Biochemist: The target is a DUF3168 domain-containing protein, or possibly one domain of it: MTYSPKIELVSTLNSSALIKSLASGGIHNLVANDVSAFPRVVFSEIQDADADFADNKVYSFEVRYQISIFTQASTRGKETAIAAEIDRLMREIGYSRYDSQDLYETDTKVFHKARRYKKTYYQEGK

The starting design is an 82-residue minibinder: SRLARLLVRIVDRIDEEAERHGASLDATERFIAALVLAARPELTEEDVRRAAREVERLIPGEEAPVLRRLRDAVLEEVRAAQ

In silico complex, binder last:
């Protein structure tokens, strides 16, 4: 079976009633299309430019995602709760968090928590 | 889900109480995160008390009274949901 990390990620994030209740702006890949509400969650795959054909005989590949939470000043507790829930869900499906940054966009007054996660996937007999 | 609705109420309540009593952002965030991680399959009063004790160990001692106010507000929400 072809393994699809993106399908796994999307299914996992959409499974959370807590995220759905807190993130009025929804969950989006790459960009938040036609979204005006906060909080919102945006995820994107981080491309591994150093992938090599000479991998070992056990198929394995590493996938990395950035998951960003965008909030406004009045929703600080919501940012924290969404971030904790995402950490829990990502850990459950085998991702490790390896980076976390808190950013602020002065022009739009939007808070941005950007976290990066990685996981190694194994393909048997592929 | 009932747990998700409770956690939403708890987050809102913590934000209100933290603003009213001048709780630090660090203490508030640590407590919210601890509660979210503890709450499976449900959030009990014991879970709330344990989360508060864990956070109290990580914050300056002078912040402990405000943290206990947040704890008590969350306990009210948990009891109201029972």
């Amino acid at each position: 079976m072809t393994y699809s990390p993106k399908i796994e990620l999307v299914s996992t994030l959409n499974s959370s009633a807590l995220i759905k209740s807190l993130a009025s702006g929804g969950i989006h890949n790459l960009v938040a299309n036609d979204v005006s509400a906060f909080p919102r969650v945006v995820f994107s795959e981080i491309q591994d430019a150093d992938a090599d054909f000479a991998d070992n005989k056990v198929y394995s590949f590493e996938v990395r995602y950035q998951i960003s939470i965008f909030t406004q000043a009045s929703t600080r507790g919501k940012e924290t709760a969404i971030a904790a829930e995402i950490d829990r869900l990502m850990r459950e499906i085998g991702y490790s968090r390896y980076d976390s940054q808190d950013l602020y966009e002065t022009d739009t007054k939007v808070f941005h928590k950007a976290r990066r996660y990685k996981k190694t996937y194994y393909q048997e007999g592929k | 889900s009932r747990l998700a609705r409770l956690l939403v109420r708890i987050v809102d309540r913590i934000d209100e109480e933290a603003e009213r009593h001048g709780a630090s952002l660090d203490a508030t965030e640590r407590f919210i995160a601890a509660l979210v991680l503890a709450a499976r399959p449900e959030l009990t009063e014991e879970d709330v008390r344990r989360a508060a004790r864990e956070v109290e160990r990580l914050i300056p001692g002078e912040e402990a009274p405000v943290l206990r106010r947040l704890r008590d507000a969350v306990l009210e929400e948990v009891r109201a949901a029972q």

Where do they meet?

Structural biologist: On a helical patch of the target. The binder's first helix lies against target Ala17, Leu18, Leu22, Gly77 and Lys78. Its second helix and the following loop cover the target's face from Arg76 to Arg88. Nothing here is measured: the structures are predicted, and each effect is judged from the modelled interface.

Biochemist: Start with Leu7Arg, Val8Asn and Arg40Met in the binder. What do the original residues touch?

Structural biologist: Leu7 and Val8 rest on target Leu18 and Leu22 respectively, while Arg40 forms a salt bridge with target Glu85 and lies against target Arg88. The variant ranks far worse, with no reliable docking. Lost hydrophobic packing and the lost charge pair could both contribute.

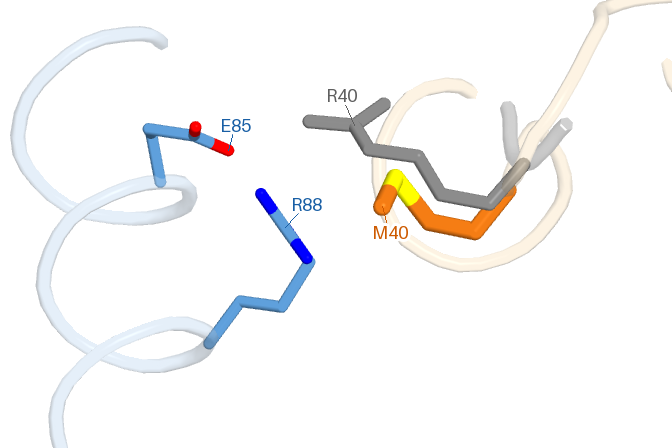
Binder Arg40Met near target Glu85 and Arg88, overlaid on the earlier pose, with the old side chain gray, the new orange and target residues blue. Each close-up shows one of several predicted models, with close polar atoms joined by dashes; a bond that most other predictions lack is treated as absent in the text.

Biochemist: What about Asp12Trp, Ala33Gln and Val36Leu?

Structural biologist: Asp12 grazes target Lys78, Ala33 grazes target Thr80 and Ala84, and Val36 nestles among target Leu18, Ala81, Ala84 and Glu85. Predicted affinity decreases sharply, and the pose becomes uncertain. All three side chains grow, so crowding is plausible.

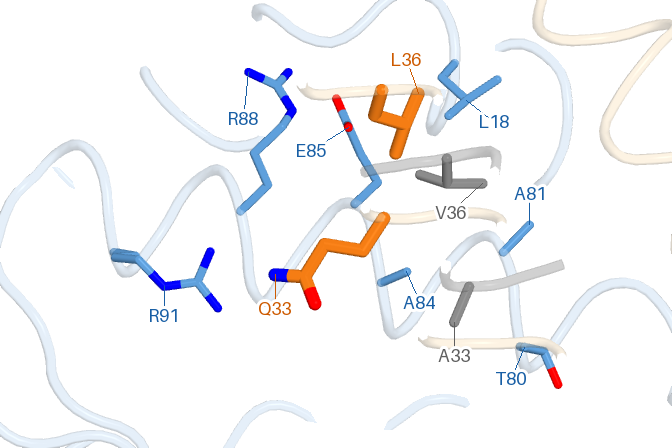
Binder Val36Leu and Ala33Gln, with target residues including Leu18, Thr80, Ala81 and Ala84.

Biochemist: And Leu7Ile, Val8Lys and Glu29Gln?

Structural biologist: Besides the two residues facing the target's leucines, this changes Glu29, which pairs with target Arg76, rests on target Thr80 and sits near the like charge of target Glu79. The variant ranks about the same, so the start remains the working design. Ile7 and Lys8 keep the leucine contacts, lysine presumably through its hydrocarbon stem. Gln29 stays on Thr80 without the salt bridge, which therefore looks dispensable.

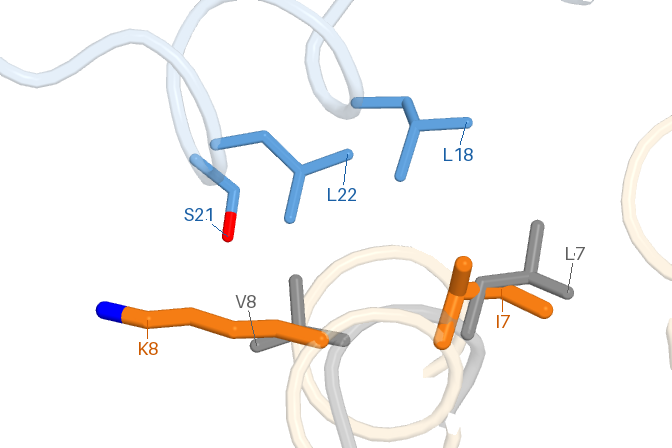
Binder Val8Lys and Leu7Ile beside target Leu18, Ser21 and Leu22.

Biochemist: Suppose we pair Val8Leu with Val36Ile.

Structural biologist: Val8 touches target Leu22, and Val36 sits between target Leu18 and the helix carrying Ala81. This is predicted to impair binding severely, leaving no dependable pose. Each substitution adds just one carbon. Since position 8 accepts a long lysine, I suspect a tight fit at 36, although leucine's branching at 8 could also matter.

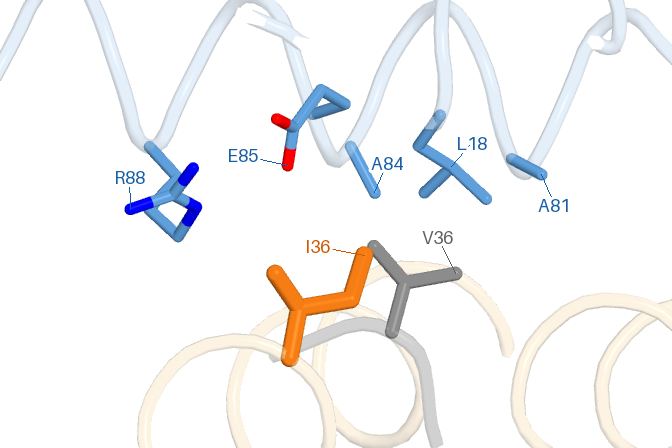
Binder Val36Ile among target Leu18, Ala81, Ala84, Glu85 and Arg88.

Biochemist: How do Ala33Leu and Arg40Phe fare?

Structural biologist: Ala33 lightly contacts target Thr80 and Ala84, and Arg40 pairs with target Glu85. The variant is much less likely to bind, by the model, and has no settled placement. Leucine may hold the helices apart, while phenylalanine offers little to a charged patch.

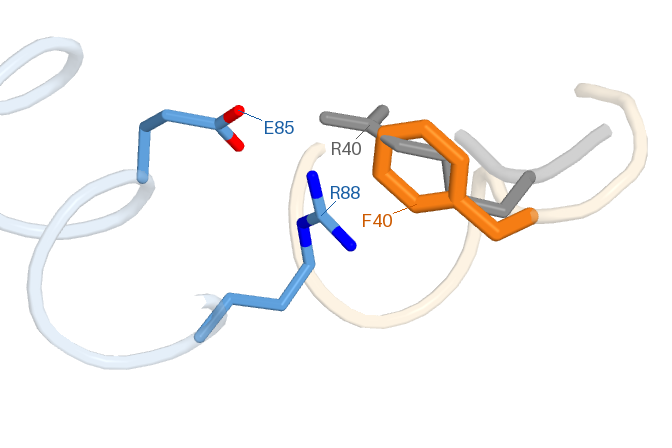
Binder Arg40Phe near target Glu85 and Arg88.

Biochemist: Take Glu29Asp, Pro41Glu and Ala64Val.

Structural biologist: Glu29 contacts target Arg76 and Thr80. Pro41, in the loop, and Ala64, in the fourth helix, have no lasting target contact. The combination is expected to hurt badly, and the docking is unreliable. Shortening residue 29 or loosening the loop beside Arg40 might be responsible, but this variant cannot separate the causes.

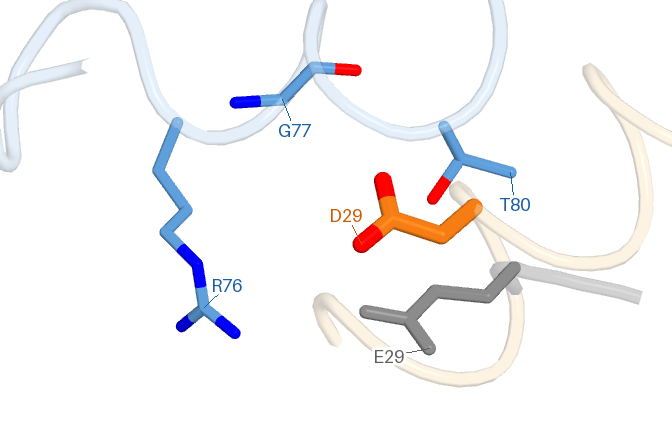
Binder Glu29Asp with target Arg76, Gly77 and Thr80.

Biochemist: What if Glu29Asp comes with Gly61Pro and Val66Ala?

Structural biologist: Glu29 again starts out paired with target Arg76, while Gly61 and Val66 lie off the interface in the fourth helix. This ranks better and becomes the working design. Asp29 gives up the salt bridge but hydrogen-bonds to target Thr80 while still packing against it. A short carboxylate may suit that nearby hydroxyl, though Pro61 and Ala66 could contribute through the fold. Evidently Asp29 alone does not explain the previous loss.

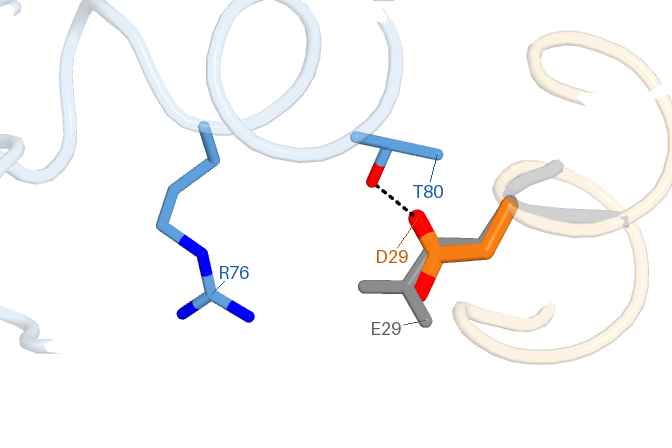
Binder Glu29Asp beside target Arg76 and Thr80.

Biochemist: From there, what of Ala4Leu, Val36His and Arg40Pro?

Structural biologist: Ala4 rests on target Ala17, Val36 fills its niche by target Ala81, and Arg40 lies along target Arg88. Predicted affinity decreases steeply, with no trustworthy pose. A polar ring probably fits the niche poorly and proline may reshape the loop. The effect of Leu4 cannot be separated from theirs.

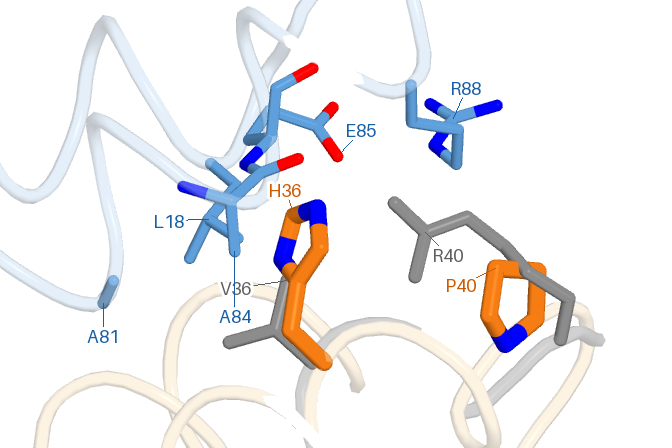
Binder Val36His and Arg40Pro overlaid on the earlier pose, near target Leu18, Ala81, Ala84, Glu85 and Arg88.

Biochemist: And Ile10Val, Ala64Val and Arg68Asp?

Structural biologist: None of the original residues is in steady contact with the target. The set is predicted to improve binding, and all three are carried forward. The new residues stay off the interface too, so contacts do not explain the gain. With both Val64 and Asp29 now accepted, Pro41Glu becomes the main suspect in the earlier variant containing them.

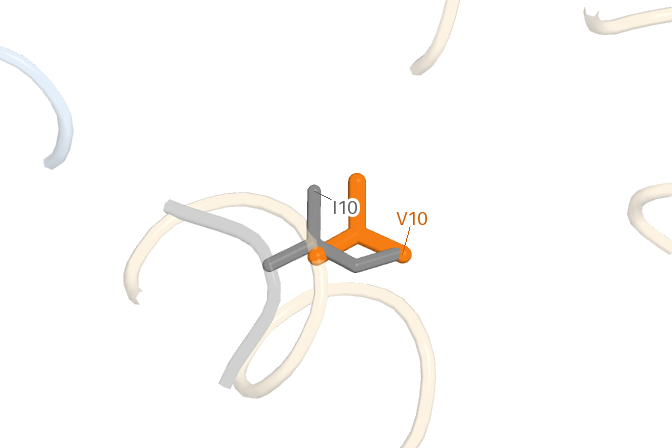
Binder Ile10Val, with no target residue close enough to draw.

Biochemist: Consider Leu7Glu, Ile32Pro and Leu37Arg.

Structural biologist: Leu7 covers target Leu18, Ile32 lies across target Gly77, Thr80 and Ala81, and Leu37 leans on target Arg88. The variant ranks far worse and has no convincing docked position. Each change is a plausible cause: a charge against leucine, a proline within a helix, and an arginine facing another arginine.

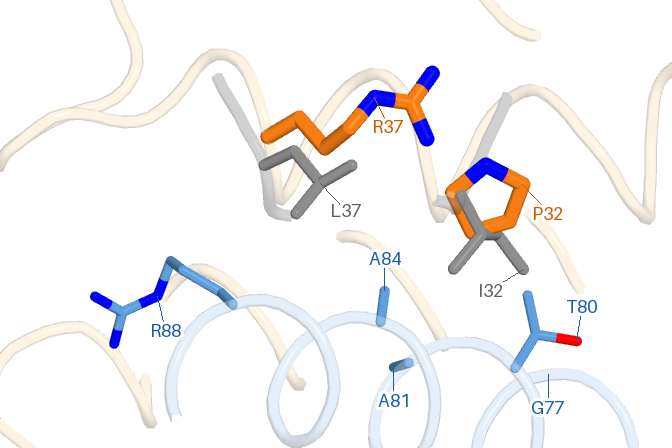
Binder Leu37Arg and Ile32Pro overlaid on the earlier pose, with target Gly77, Thr80, Ala81, Ala84 and Arg88.

Biochemist: What happens with Leu25Gly and Ala33Gly?

Structural biologist: Leu25 rests against target Arg76, and Ala33 skims target Thr80 and Ala84. The pair is expected to hurt greatly. Gly25 loses the contact, while Gly33 still skims the same residues. So little changes at the interface that I suspect the flexible glycines destabilize the binder's second helix.

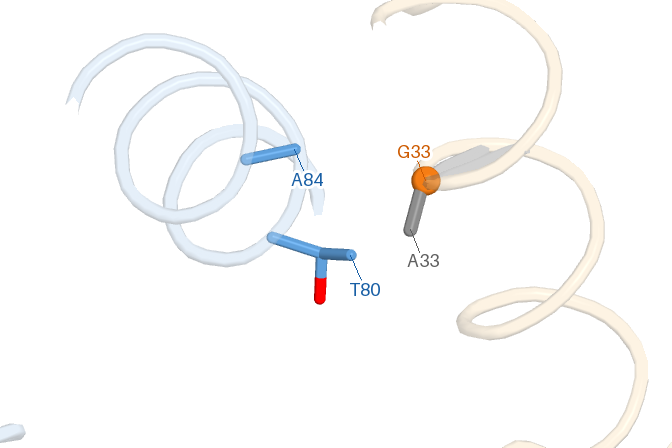
Binder Ala33Gly opposite target Thr80 and Ala84.

Biochemist: How about Asp15Gln, Val36Leu and Arg40Leu?

Structural biologist: Asp15 hydrogen-bonds to the backbone of target Gly77, Val36 occupies its niche, and Arg40 flanks target Arg88. This variant is far less likely to bind, by the model, and its pose is unresolved. Changes at 36 and 40 again accompany a large loss, so it says little about Asp15 itself.

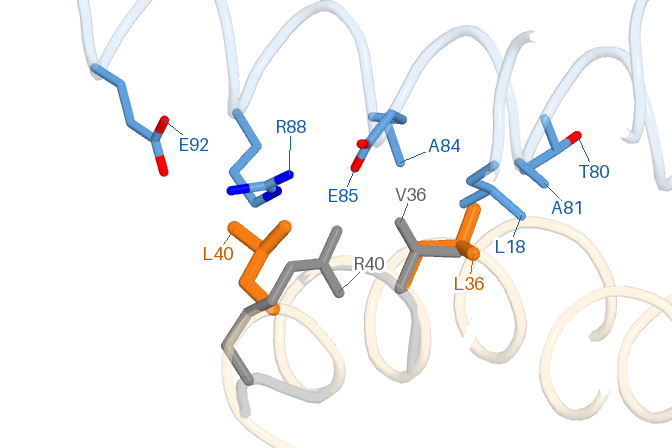
Binder Val36Leu and Arg40Leu overlaid on the earlier pose, with target residues including Leu18, Ala81, Glu85 and Arg88.

Biochemist: And Arg5Glu with Leu7Met?

Structural biologist: Arg5 has no persistent target contact, and Leu7 sits on target Leu18. Predicted affinity increases, and both substitutions join the working design. Met7 keeps the Leu18 contact, perhaps fitting more easily because it is flexible. Glu5 stays clear of the target, but a negative charge near a helix's N-terminus often stabilizes it. Either could account for the gain.

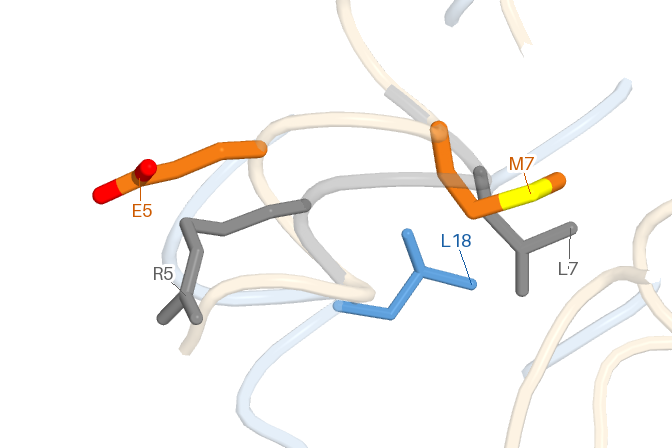
Binder Leu7Met and Arg5Glu, with target Leu18.

Biochemist: What do Ala4Ser, Leu25Tyr and Ala33Gln do?

Structural biologist: Ala4 touches target Ala17, Leu25 by now only brushes target Arg76, and Ala33 brushes target Thr80 and Ala84. The variant ranks worse. Yet Ser4 keeps Ala17 and adds a hydrogen bond to target Ser21, Tyr25 packs against Arg76, Gln33 presses on Ala84, and binder Asp29 gains a salt bridge to Arg76. These added contacts do not explain the decline, though departing from alanine at 33 is a recurring suspect.

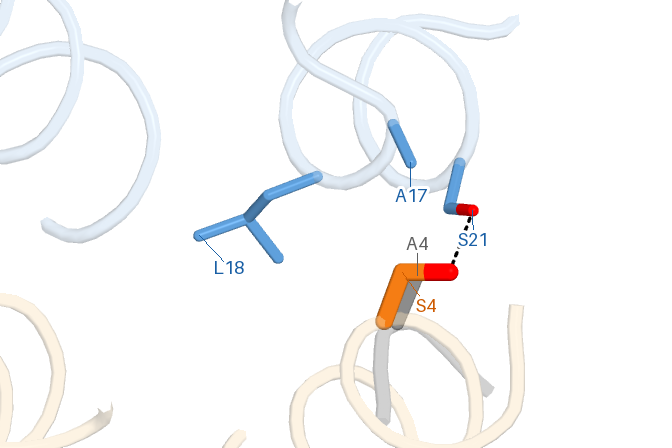
Binder Ala4Ser near target Ala17, Leu18 and Ser21.

Biochemist: Then Leu25Asp, Asp29Glu and Leu37Tyr?

Structural biologist: Leu25 grazes target Arg76, Asp29 hydrogen-bonds to target Thr80, and Leu37 lies on target Arg88. Predicted affinity is essentially unchanged, and the working design stays as it is. Asp25 makes no steady contact, Glu29 trades the hydrogen bond for the Arg76 salt bridge, and Tyr37 still lies on Arg88. These positions appear adaptable, unless opposing effects cancel.

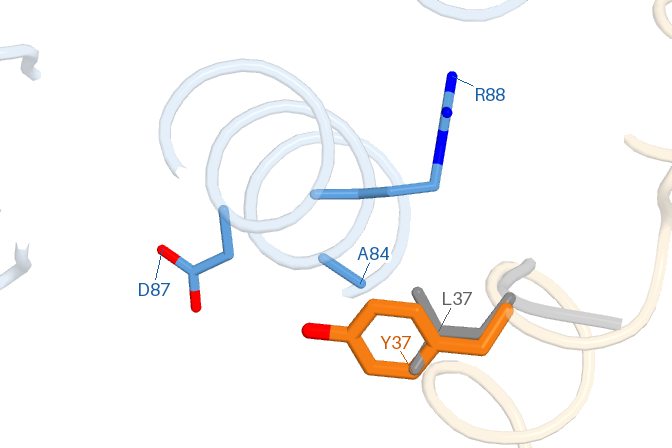
Binder Leu37Tyr beside target Ala84, Asp87 and Arg88.

Biochemist: And Val8Ile, Leu25Phe and Ile32Arg?

Structural biologist: Val8 now touches target Ser21 and Leu22, Leu25 grazes target Arg76, and Ile32 covers target Gly77, Thr80 and Ala81. These are predicted to impair binding heavily, and no firm pose emerges. Arg32 seems the likeliest cause, putting a long, charged side chain against a close-packed, largely nonpolar surface, but the others may contribute.

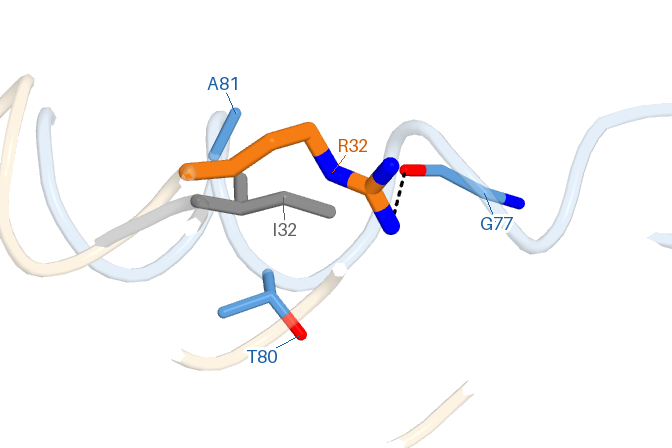
Binder Ile32Arg against target Gly77, Thr80 and Ala81.

Biochemist: Which design comes out best overall?

Structural biologist: The one carrying Arg5Glu, Leu7Met, Ile10Val, Glu29Asp, Gly61Pro, Ala64Val, Val66Ala and Arg68Asp. It ranks far better than the start, and its modelled interface is confident: SRLAELMVRVVDRIDEEAERHGASLDATDRFIAALVLAARPELTEEDVRRAAREVERLIPPEEVPALDRLRDAVLEEVRAAQ

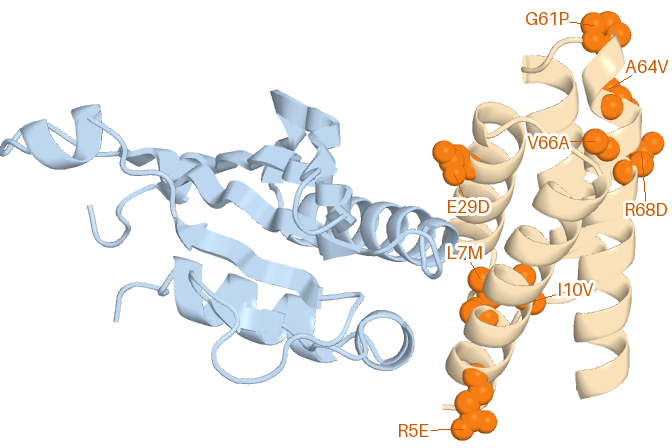
The final complex, with the target pale blue, the binder pale orange and side chains that differ from the start as orange spheres.

Biochemist: So what does this target want from a binder?

Structural biologist: The predictions favor a compact hydrophobic center. Binder Val36 fits among target Leu18, Ala81, Ala84 and Glu85, Ile32 covers target Gly77, Thr80 and Ala81, and alanine suits position 33. Along the first helix, they favor a nonpolar residue such as methionine at 7 against target Leu18, with Ala4, Val8 and Val11 packing alongside and Asp15 bonding to the backbone of target Gly77.

At the edges, binder position 29 takes a polar or acidic side chain against target Thr80, aspartate in the best design, and 37 takes leucine or tyrosine against target Arg88. Arg40 is worth keeping: every variant replacing it ranks far worse, although the final model shows it packing on Arg88 without the Glu85 salt bridge.

The predictions argue against extra bulk at binder positions 33 and 36, charge at 7 or 32, glycine or proline within the second helix, and probably replacing Pro41. Because the substitutions come in groups, these are inferences from patterns. They also suggest that residues away from the target deserve attention, and that more contacts need not mean better predicted binding.